# Side-chain swaps in a minibinder against an adenylate cyclase

The site on this Alphaproteobacteria adenylate cyclase poses a mixed chemical problem. It consists largely of loops, where phenylalanine, proline and leucine lie among charged side chains and backbone polar groups. A binder has to cover the nonpolar surface while replacing the hydrogen bonds that water would otherwise supply. All structures and changes in binding were predicted, not measured.

Target sequence, possibly a single domain: MGAIKMKRGDFVASRFHHERAIELAPNDAYTVGRCAAFYLFAGEPLRALELLDRAETLDPFLPVWITEERVAALYALDRFEDMFEVAHKLPFQTRRTYLYRIAARMARGETPRGAELVAQALALDPSLSAEYLIGQELFKDKGILGALVERTRAAGLPASRDAASCAA

Starting 81-residue binder: SREAQEARLAEMEQIYRDRLAEVSASAGTRSPEEVERMEAALRRFYERYAGEIQDAIASGNPDVLVANVEEAIDALLERLQ

Structure prediction before any mutation:
């Protein structure tokens, strides 16, 4: 329910549902991850990190998709070195962690490193494109999403799935 | 791709089995309590992260990538010794 409200842009209703869910199941990894994502997308990345810190105290084996919220929160705070450290310690990488790593390199002006990460990501998934971000990264502040798309595109990531197919 | 994810799952399983065997064989240099703790942590690591990859495969999510598994396991074991 909360995630559907967030996709529709109703962050007030989404906040109510997520905050109630964490109140009822504060130590559930899935609930923690949904609530951390909510705070991140609502523009409260520090609250997302606080929630994730508590969850890690309770369970050191958080799923990667939950730790992705820490990666995104650190990116939103411009804490790029901390973000790289978190991402590099993950037991596996995902589309999402690659895209945030690429964007962070580009934010730092490290274009060769960003381009190298694009090449790596496309070798692993030739269909990857900036379109992936648009449907998944539900930031209330669309400037954050816009910068993510712009930075990954500047590193050489295809704009769309069709462009990715041609580039391959 | 599904095939790539299945290969990554198999790789994770092989690394897990190798490290578990190494920990089990270390009983002469580690206490029984230390070995048990390390074995339990390895099992939890594998169950969590192999399970996540399995769920991704079942749901048709082709983009769970397996990287740094060996390094992540070695760092875990280092913290527990």
């Amino acid at each position: 329910m909360g995630a559907i409200k967030m996709k529709r842009g109703d962050f007030v209703a989404s906040r109510f549902h997520h905050e109630r869910a964490i109140e009822l199941a504060p130590n559930d990894a899935y609930t923690v991850g949904r609530c951390a994502a909510f705070y991140l997308f609502a523009g409260e990345p520090l609250r997302a990190l606080e929630l994730l810190d508590r969850a890690e105290t309770l369970d050191p084996f958080l799923p990667v998709w939950i730790t992705e919220e820490r990666v995104a929160a650190l990116y939103a705070l411009d804490r790029f070195e901390d973000m790289f450290e978190v991402a590099h310690k993950l037991p596996f990488q995902t589309r999402r962690t690659y895209l945030y790593r690429i964007a962070a390199r580009m934010a730092r002006g490290e274009t060769p490193r960003g381009a190298e990460l694009v090449a790596q990501a496309l070798a692993l998934d030739p269909s990857l494109s900036a379109e992936y971000l648009i449907g998944q990264e539900l930031f209330k502040d669309k400037g954050i999403l816009g910068a993510l798309v712009e930075r990954t595109r500047a590193a050489g990531l295809p704009a769309s799935r069709d462009a990715a197919s041609c580039a391959a | 791709s599904r095939e790539a994810q299945e290969a990554r799952l198999a790789e994770m399983e092989q690394i897990y089995r190798d490290r578990l065997a190494e920990v089990s064989a270390s009983a002469g240099t580690r206490s029984p309590e230390e070995v048990e703790r390390m074995e339990a942590a390895l099992r939890r690591f594998y169950e969590r992260y192999a399970g996540e990859i399995q769920d991704a495969i079942a749901s048709g999510n082709p983009d769970v990538l397996v990287a740094n598994v060996e390094e992540a396991i070695d760092a875990l074991l280092e913290r527990l010794q």

The binder met the site with helix 2, helix 3 and the loop between them. Each variant was made from the best design so far and compared with it. Swaps always refer to binder residues.

## L65M and A72D

Binder L65, in the loop, shared a backbone hydrogen bond with target Q93 and lay against target T94, Y98 and L124. Binder A72, in helix 3, touched target P91. The paired swaps gave a large loss in predicted affinity and were dropped. No reliable complex emerged. A carboxylate beside the proline ring could have been costly, as could losing leucine's branched shape.

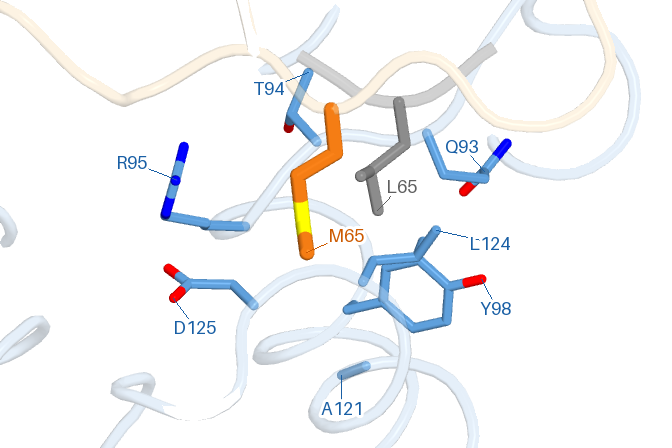
L65M near target Q93, T94, Y98 and L124, with the old side chain gray, the new one orange and target residues blue. Here and below, any dashes link polar atoms that lie close in one sampled model; the description keeps to bonds found in a majority of the models.

## I53W and L65V

Here I53W, at a helix 2 residue touching target F92, was examined with L65V, at the leucine beside target Y98 and L124. Predicted binding was greatly diminished, and the starting design stayed. The variant could not be placed with confidence. Tryptophan may have crowded target F92, or valine may have been too short.

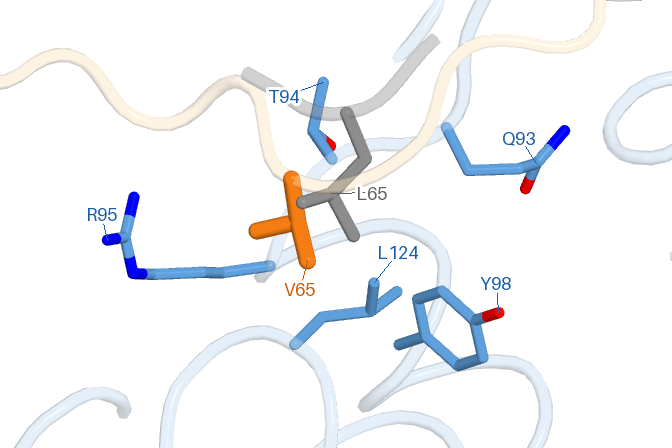
L65V near target Q93, T94, Y98 and L124.

## R8Q and A67L

Binder R8, in helix 1, had no consistent target contact, while A67 in the loop grazed target L90 through Q93. The R8Q/A67L variant was predicted to perform better against the target, and both swaps were carried forward.

Binder Q8 made no lasting contact and L67 only brushed target P91 and F92. Nearby, however, binder V66 gained contact with target Q93, and binder N68 formed hydrogen bonds to the backbone of target L90 and P91. The loop may have settled more favorably, though neither swap was isolated.

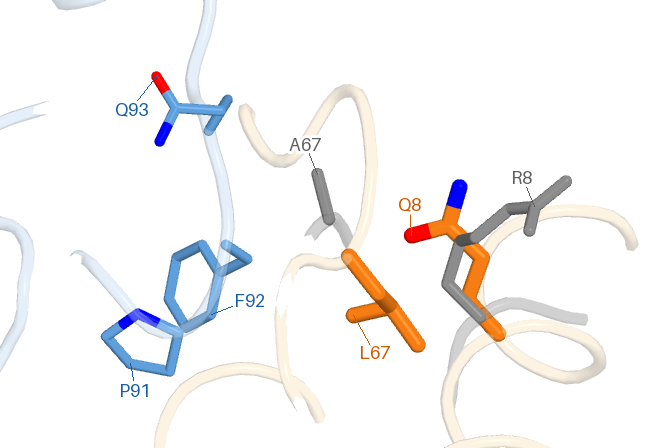
A67L, made with R8Q, near target P91, F92 and Q93.

## M12F

Binder M12, in helix 1, did not engage the target. With phenylalanine in its place, binding was predicted to be better, and M12F was kept. Binder F12 also stayed off the interface, although binder P62 gained contact with target R95. Firmer packing within the binder is one possible cause, which the contacts could not establish.

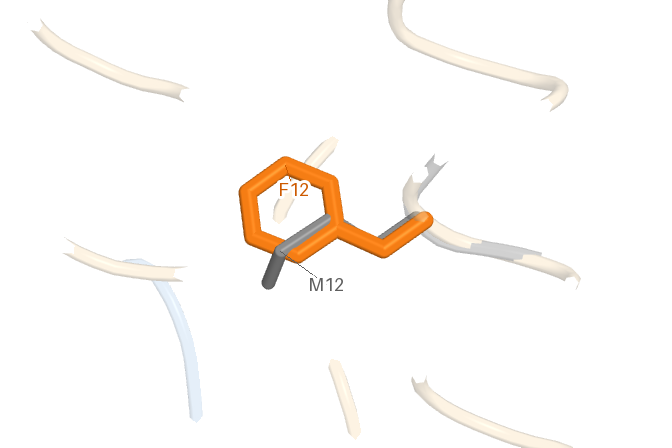
M12F, with no target residue close enough to be drawn.

## E52Q and V66S

Binder E52, in helix 2, hydrogen-bonded to the backbone of target V64 and W65 and touched target P63, V64 and F92. Binder V66 had a backbone hydrogen bond to target Q93 and lay against target Q93 and L124. For these swaps, binding was expected to fall steeply, and both were discarded.

No dependable structure resulted. Neutral glutamine probably accepts backbone hydrogen bonds less strongly than glutamate, and serine offers less nonpolar surface than valine.

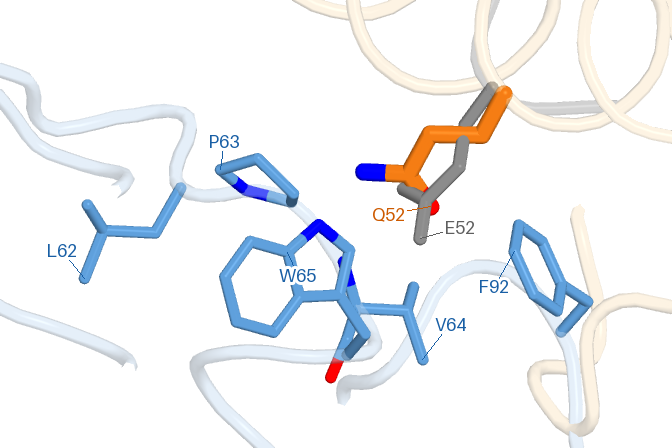
E52Q laid onto the earlier design's pose, near target P63, V64, W65 and F92.

## P62I and N68V

In the binder loop, P62 touched target R95 and hydrogen-bonded to it through the backbone. Binder N68 hydrogen-bonded to the backbone of target H88, L90 and P91. Following both swaps, the binder was predicted to bind much more weakly, so neither was kept.

Binder I62 only grazed target R95. Binder V68 rested on target P91 and kept that backbone bond, but had no amide to hold target H88 and L90. Binder Y49 also left target F61, L62 and P63 for F92, suggesting a wider shift.

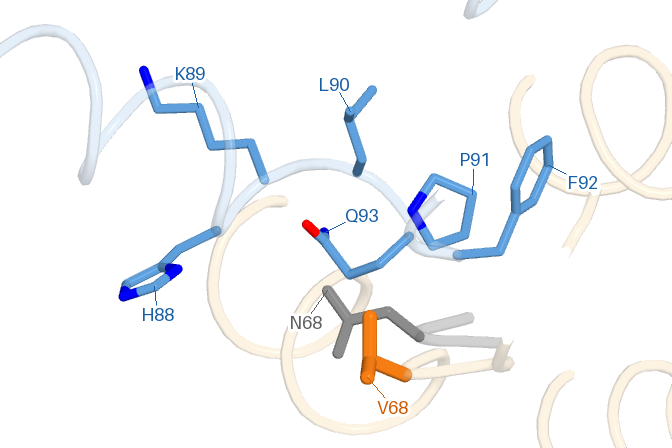
N68V near target H88, L90 and P91.

## L65K

Binder L65 now lay against target T94, R95, Y98 and L124. L65K alone produced a large loss in predicted affinity and was dropped. Lysine kept the backbone bond to target Q93, but of those side-chain contacts only L124 remained. Binder P62 and V66 lost packing as well. A flexible, charged chain probably filled this largely nonpolar patch poorly, especially beside target R95.

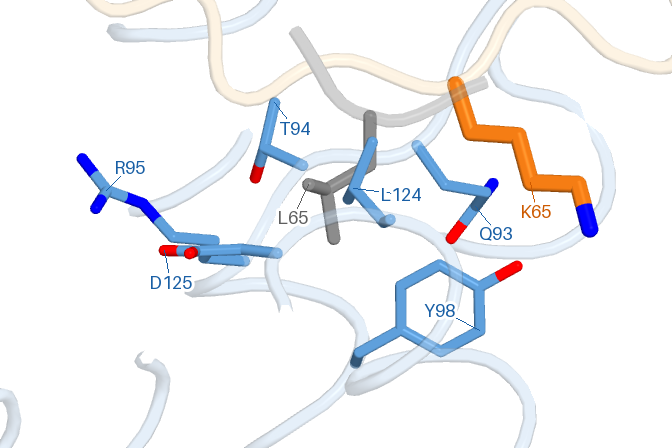
L65K near target Q93, R95, Y98 and L124.

## Y49V and L67I

Next examined were Y49V and L67I. Binder Y49, in helix 2, spanned target F61 through V64 and P91 and hydrogen-bonded to the target L62 backbone, while binder L67 skimmed target P91 and F92. Computed binding was sharply diminished, and the pair was discarded.

Binder V49 reached only target P91 and F92, and I67 touched target F92. Binder E71 gained a hydrogen bond to target H88, but binder N68 and V69 lost theirs to target L90 and P91. Losing tyrosine's reach and hydroxyl was a plausible cause.

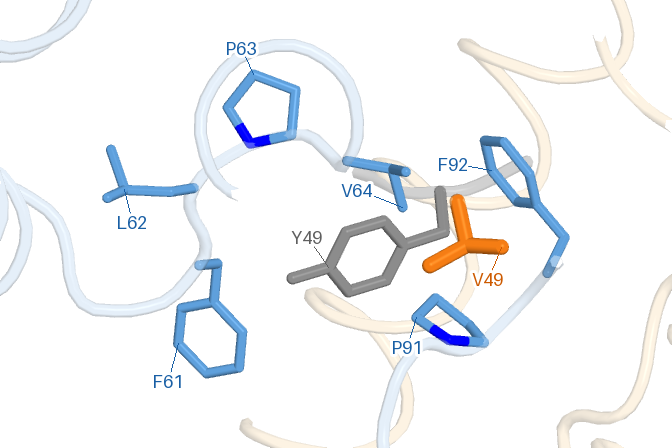
Y49V near target F61, L62, P63, P91 and F92.

## A4I and E70D

Neither binder A4, in helix 1, nor E70, in helix 3, had a persistent target contact. The A4I/E70D variant was predicted to outperform the best design so far and replaced it. Both new residues stayed off the interface. Binder D63 gained a backbone hydrogen bond to target R95, while binder P62 and V69 lost packing against target R95 and P91, respectively. These small shifts did not explain the gain.

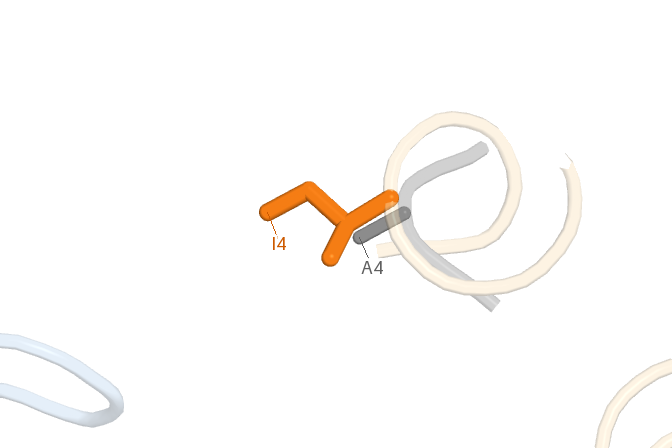
A4I, with no target residue near enough to show.

## R44V and E52W

Binder R44, in helix 2, formed a salt bridge with target D59 and touched target F61. Binder E52 held the backbone of target V64 and W65. With both swaps, predicted binding was far poorer, and neither was retained. Valine kept only the target F61 contact. Tryptophan lay against target L62, P63 and W65 without the backbone bonds. Nonpolar contact apparently did not compensate for the lost polar pairings.

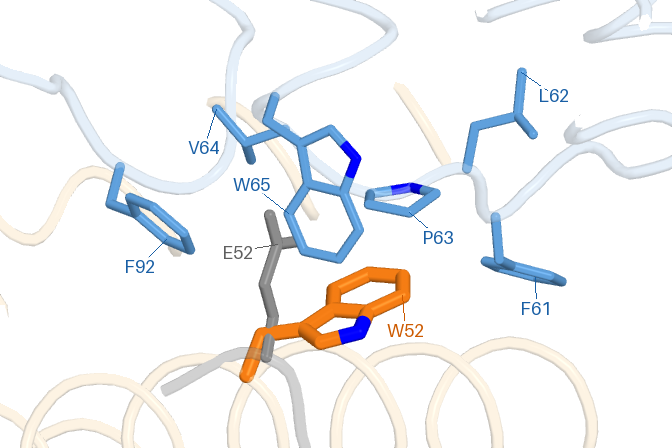
E52W near target L62, P63, V64 and W65.

## V64M and L65T

Binder V64, in the loop, touched target F92, and binder L65 contacted target Q93 through R95, Y98, A121 and L124. For this pair, binding was expected to fall, and the variant was set aside. Both new residues merely grazed target Q93. Binder V66 picked up target Y98 and binder Y49 picked up target F92, which may have partly offset the lost packing.

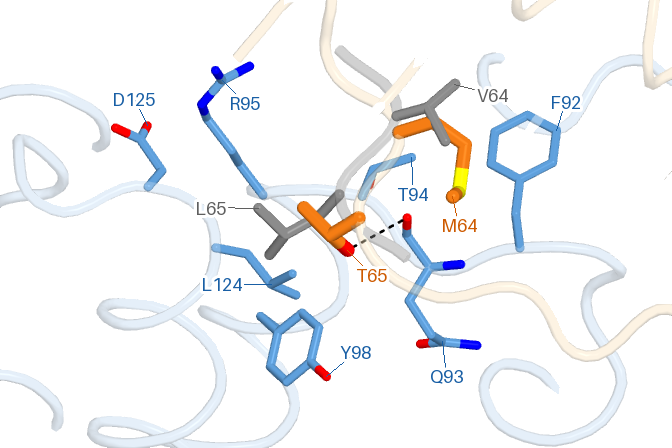
L65T and V64M near target F92, Q93, Y98 and L124.

## D63P

Binder D63, in the loop, hydrogen-bonded through its backbone to target R95. Following D63P, the binder was predicted to bind about as strongly as before, and the best design so far was unchanged. Proline rested against target F92, while binder P62 and P63 no longer bonded to target R95 and binder E52 lost its F92 contact. The new packing may have balanced those losses.

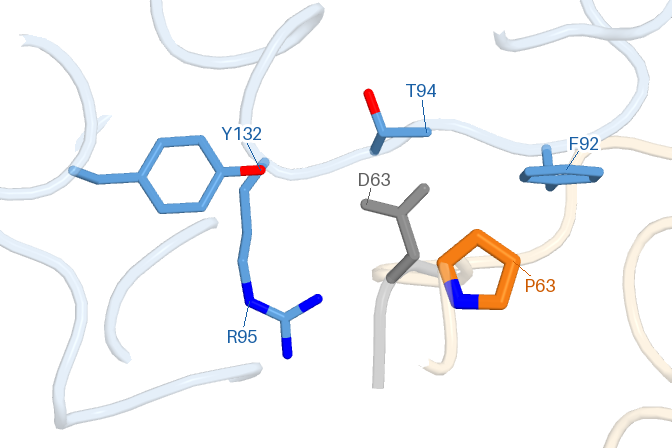
D63P near target F92 and R95.

## E52I and N68W

Binder E52 and N68 both hydrogen-bonded to target backbone, the former at V64 and W65 and the latter at H88, L90 and P91. Swapping both brought a large loss in predicted affinity, and the variant was dropped. Its placement was uncertain. Isoleucine has no polar side-chain group, and tryptophan is far bulkier than asparagine, so both sets of bonds were probably compromised.

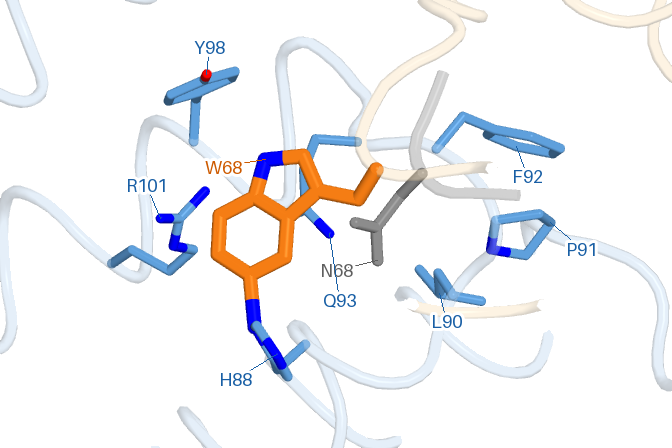
N68W near target H88, L90 and P91.

## E52P and L65I

This variant combined E52P, at the glutamate bound to target V64 and W65, with L65I, at the leucine beside target Y98, A121 and L124. Predicted binding was heavily diminished, and neither swap survived. No trustworthy complex was obtained. Proline removed the carboxylate and may have distorted helix 2, which left the effect of isoleucine unresolved.

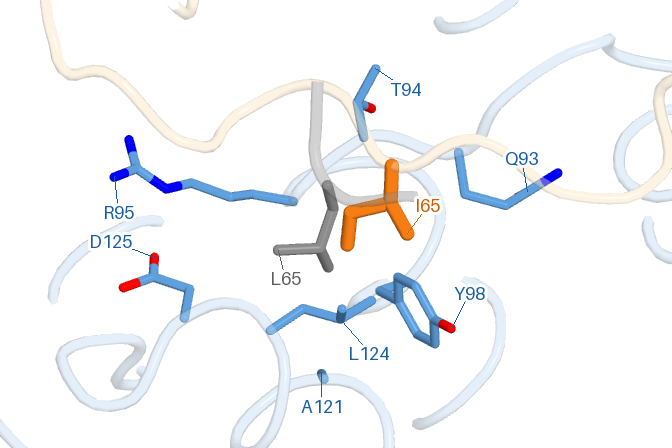
L65I near target T94, Y98, A121 and L124.

## E52K and L67R

Binder E52 faced the backbone of target V64 and W65, and binder L67 lightly touched target P91 and F92. The E52K/L67R variant was predicted to perform far worse than the best design so far and was discarded. Its binding geometry remained undefined. Lysine cannot accept hydrogen bonds as glutamate does, and arginine may have suited its nonpolar neighbors poorly.

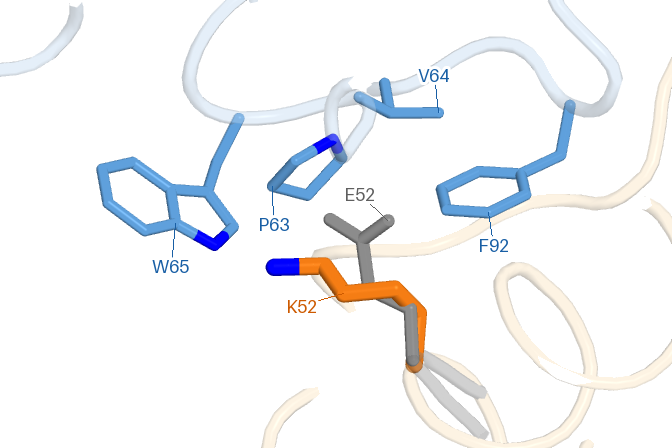
E52K laid onto the earlier design's pose, near target P63, V64 and W65.

## R48Q

Binder R48, in helix 2, formed a salt bridge with target D59, hydrogen-bonded to target Y30 and the F61 backbone, and touched target Y30, F61 and P63. With glutamine there, predicted binding was comparable, and the swap was not adopted. Binder Q48 kept only the packing against target F61 and P63, while binder D63 gained a hydrogen bond to target Y132. Arginine's polar contacts may have added little over solvation by water.

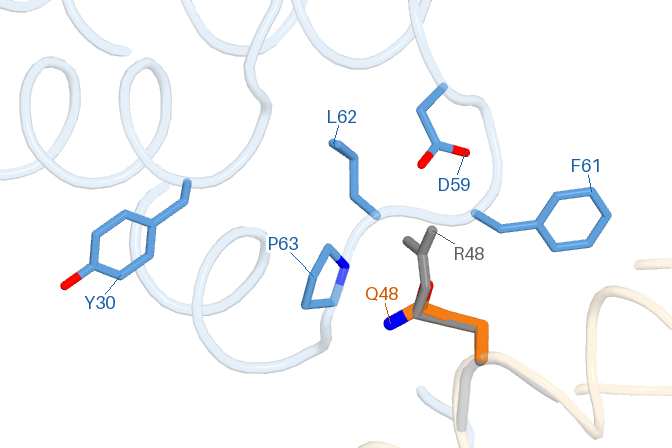
R48Q near target Y30, D59, F61 and P63.

## Y49R and E52H

Binder Y49 and E52, a helical turn apart, together covered target F61 through W65 and hydrogen-bonded to that segment's backbone. For Y49R with E52H, binding was expected to drop greatly, and both were rejected. No credible arrangement was found. Arginine probably matched the nonpolar surface poorly, and histidine lacked glutamate's negative charge.

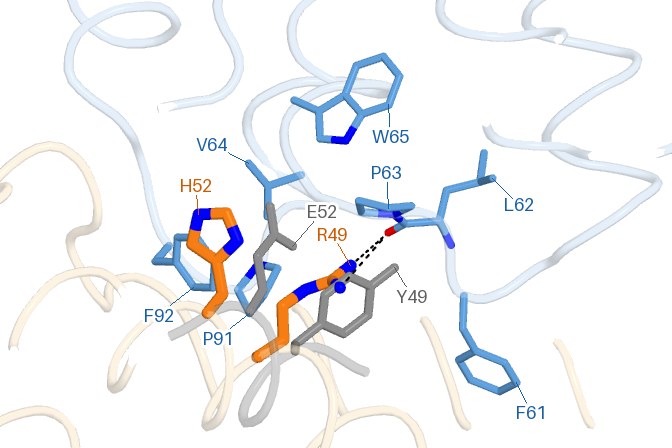
Y49R and E52H near target F61 through W65, P91 and F92.

## E52R and L65G

Binder E52 bonded to the backbone of target V64 and W65, while binder L65 covered the patch around target Y98 and L124. Following these swaps, the binder was predicted to bind far more weakly, and they were dropped. The complex could not be modelled reliably. Charge reversal, loss of the leucine side chain and a looser loop could each have contributed.

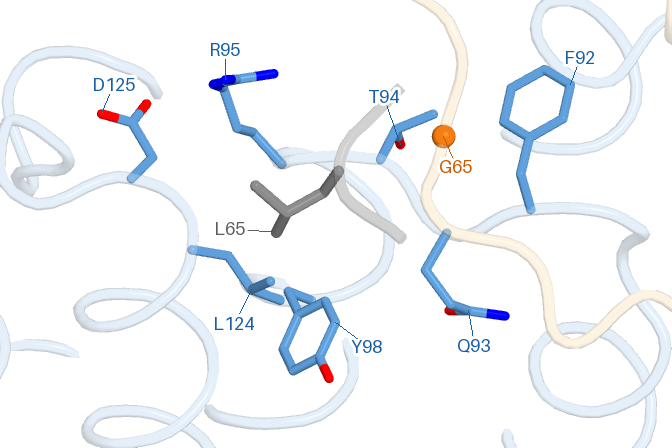
L65G laid onto the earlier design's pose, near target Q93, Y98 and L124.

## The resulting design

The best design overall carried A4I, R8Q, M12F, A67L and E70D: SREIQEAQLAEFEQIYRDRLAEVSASAGTRSPEEVERMEAALRRFYERYAGEIQDAIASGNPDVLVLNVDEAIDALLERLQ

Its interface was modelled with confidence, and its predicted binding was far better than that of the starting design. None of the retained swaps made a substantial target contact, so their benefit was probably indirect.

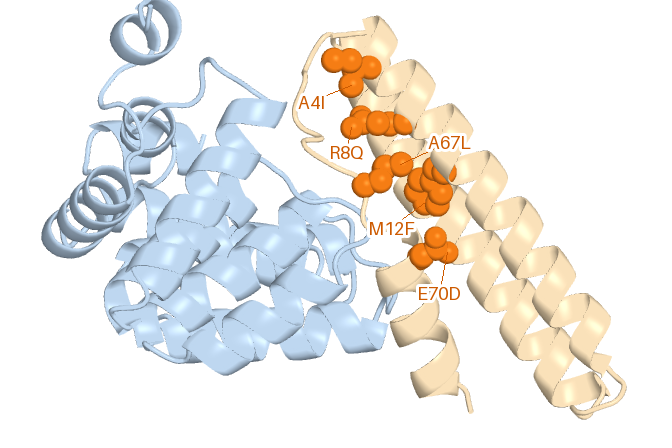
The final complex, with the target pale blue, the binder pale orange and side chains that differ from the start as orange spheres.

## What the predictions favor

On helix 2, the predictions favored binder Y49, whose ring and hydroxyl served the target F61 to V64 segment, and binder E52, whose carboxylate probably accepted bonds from the backbone of target V64 and W65. Every variant replacing either fared far worse, though always with another swap present. Binder R44 paired with target D59, while binder F45, I53, A72 and L76 supplied nonpolar cover for target F61, P91 and F92.

In the loop, they favored leucine at binder 65, against target Y98, A121 and L124, and a compact amide at binder 68 for the target H88 and L90 backbone. Backbone bonds to target P91 and Q93 completed the interface. Only L65K isolated a swap at either position.

Binder positions 48 and 63 tolerated glutamine and proline without predicted gain. Overall, the predictions argued against positive charge at binder 65, and less directly against shrinking Y49 or giving up the polar groups of E52 and N68. They favored preserving these contacts while varying residues at the rim or away from the interface.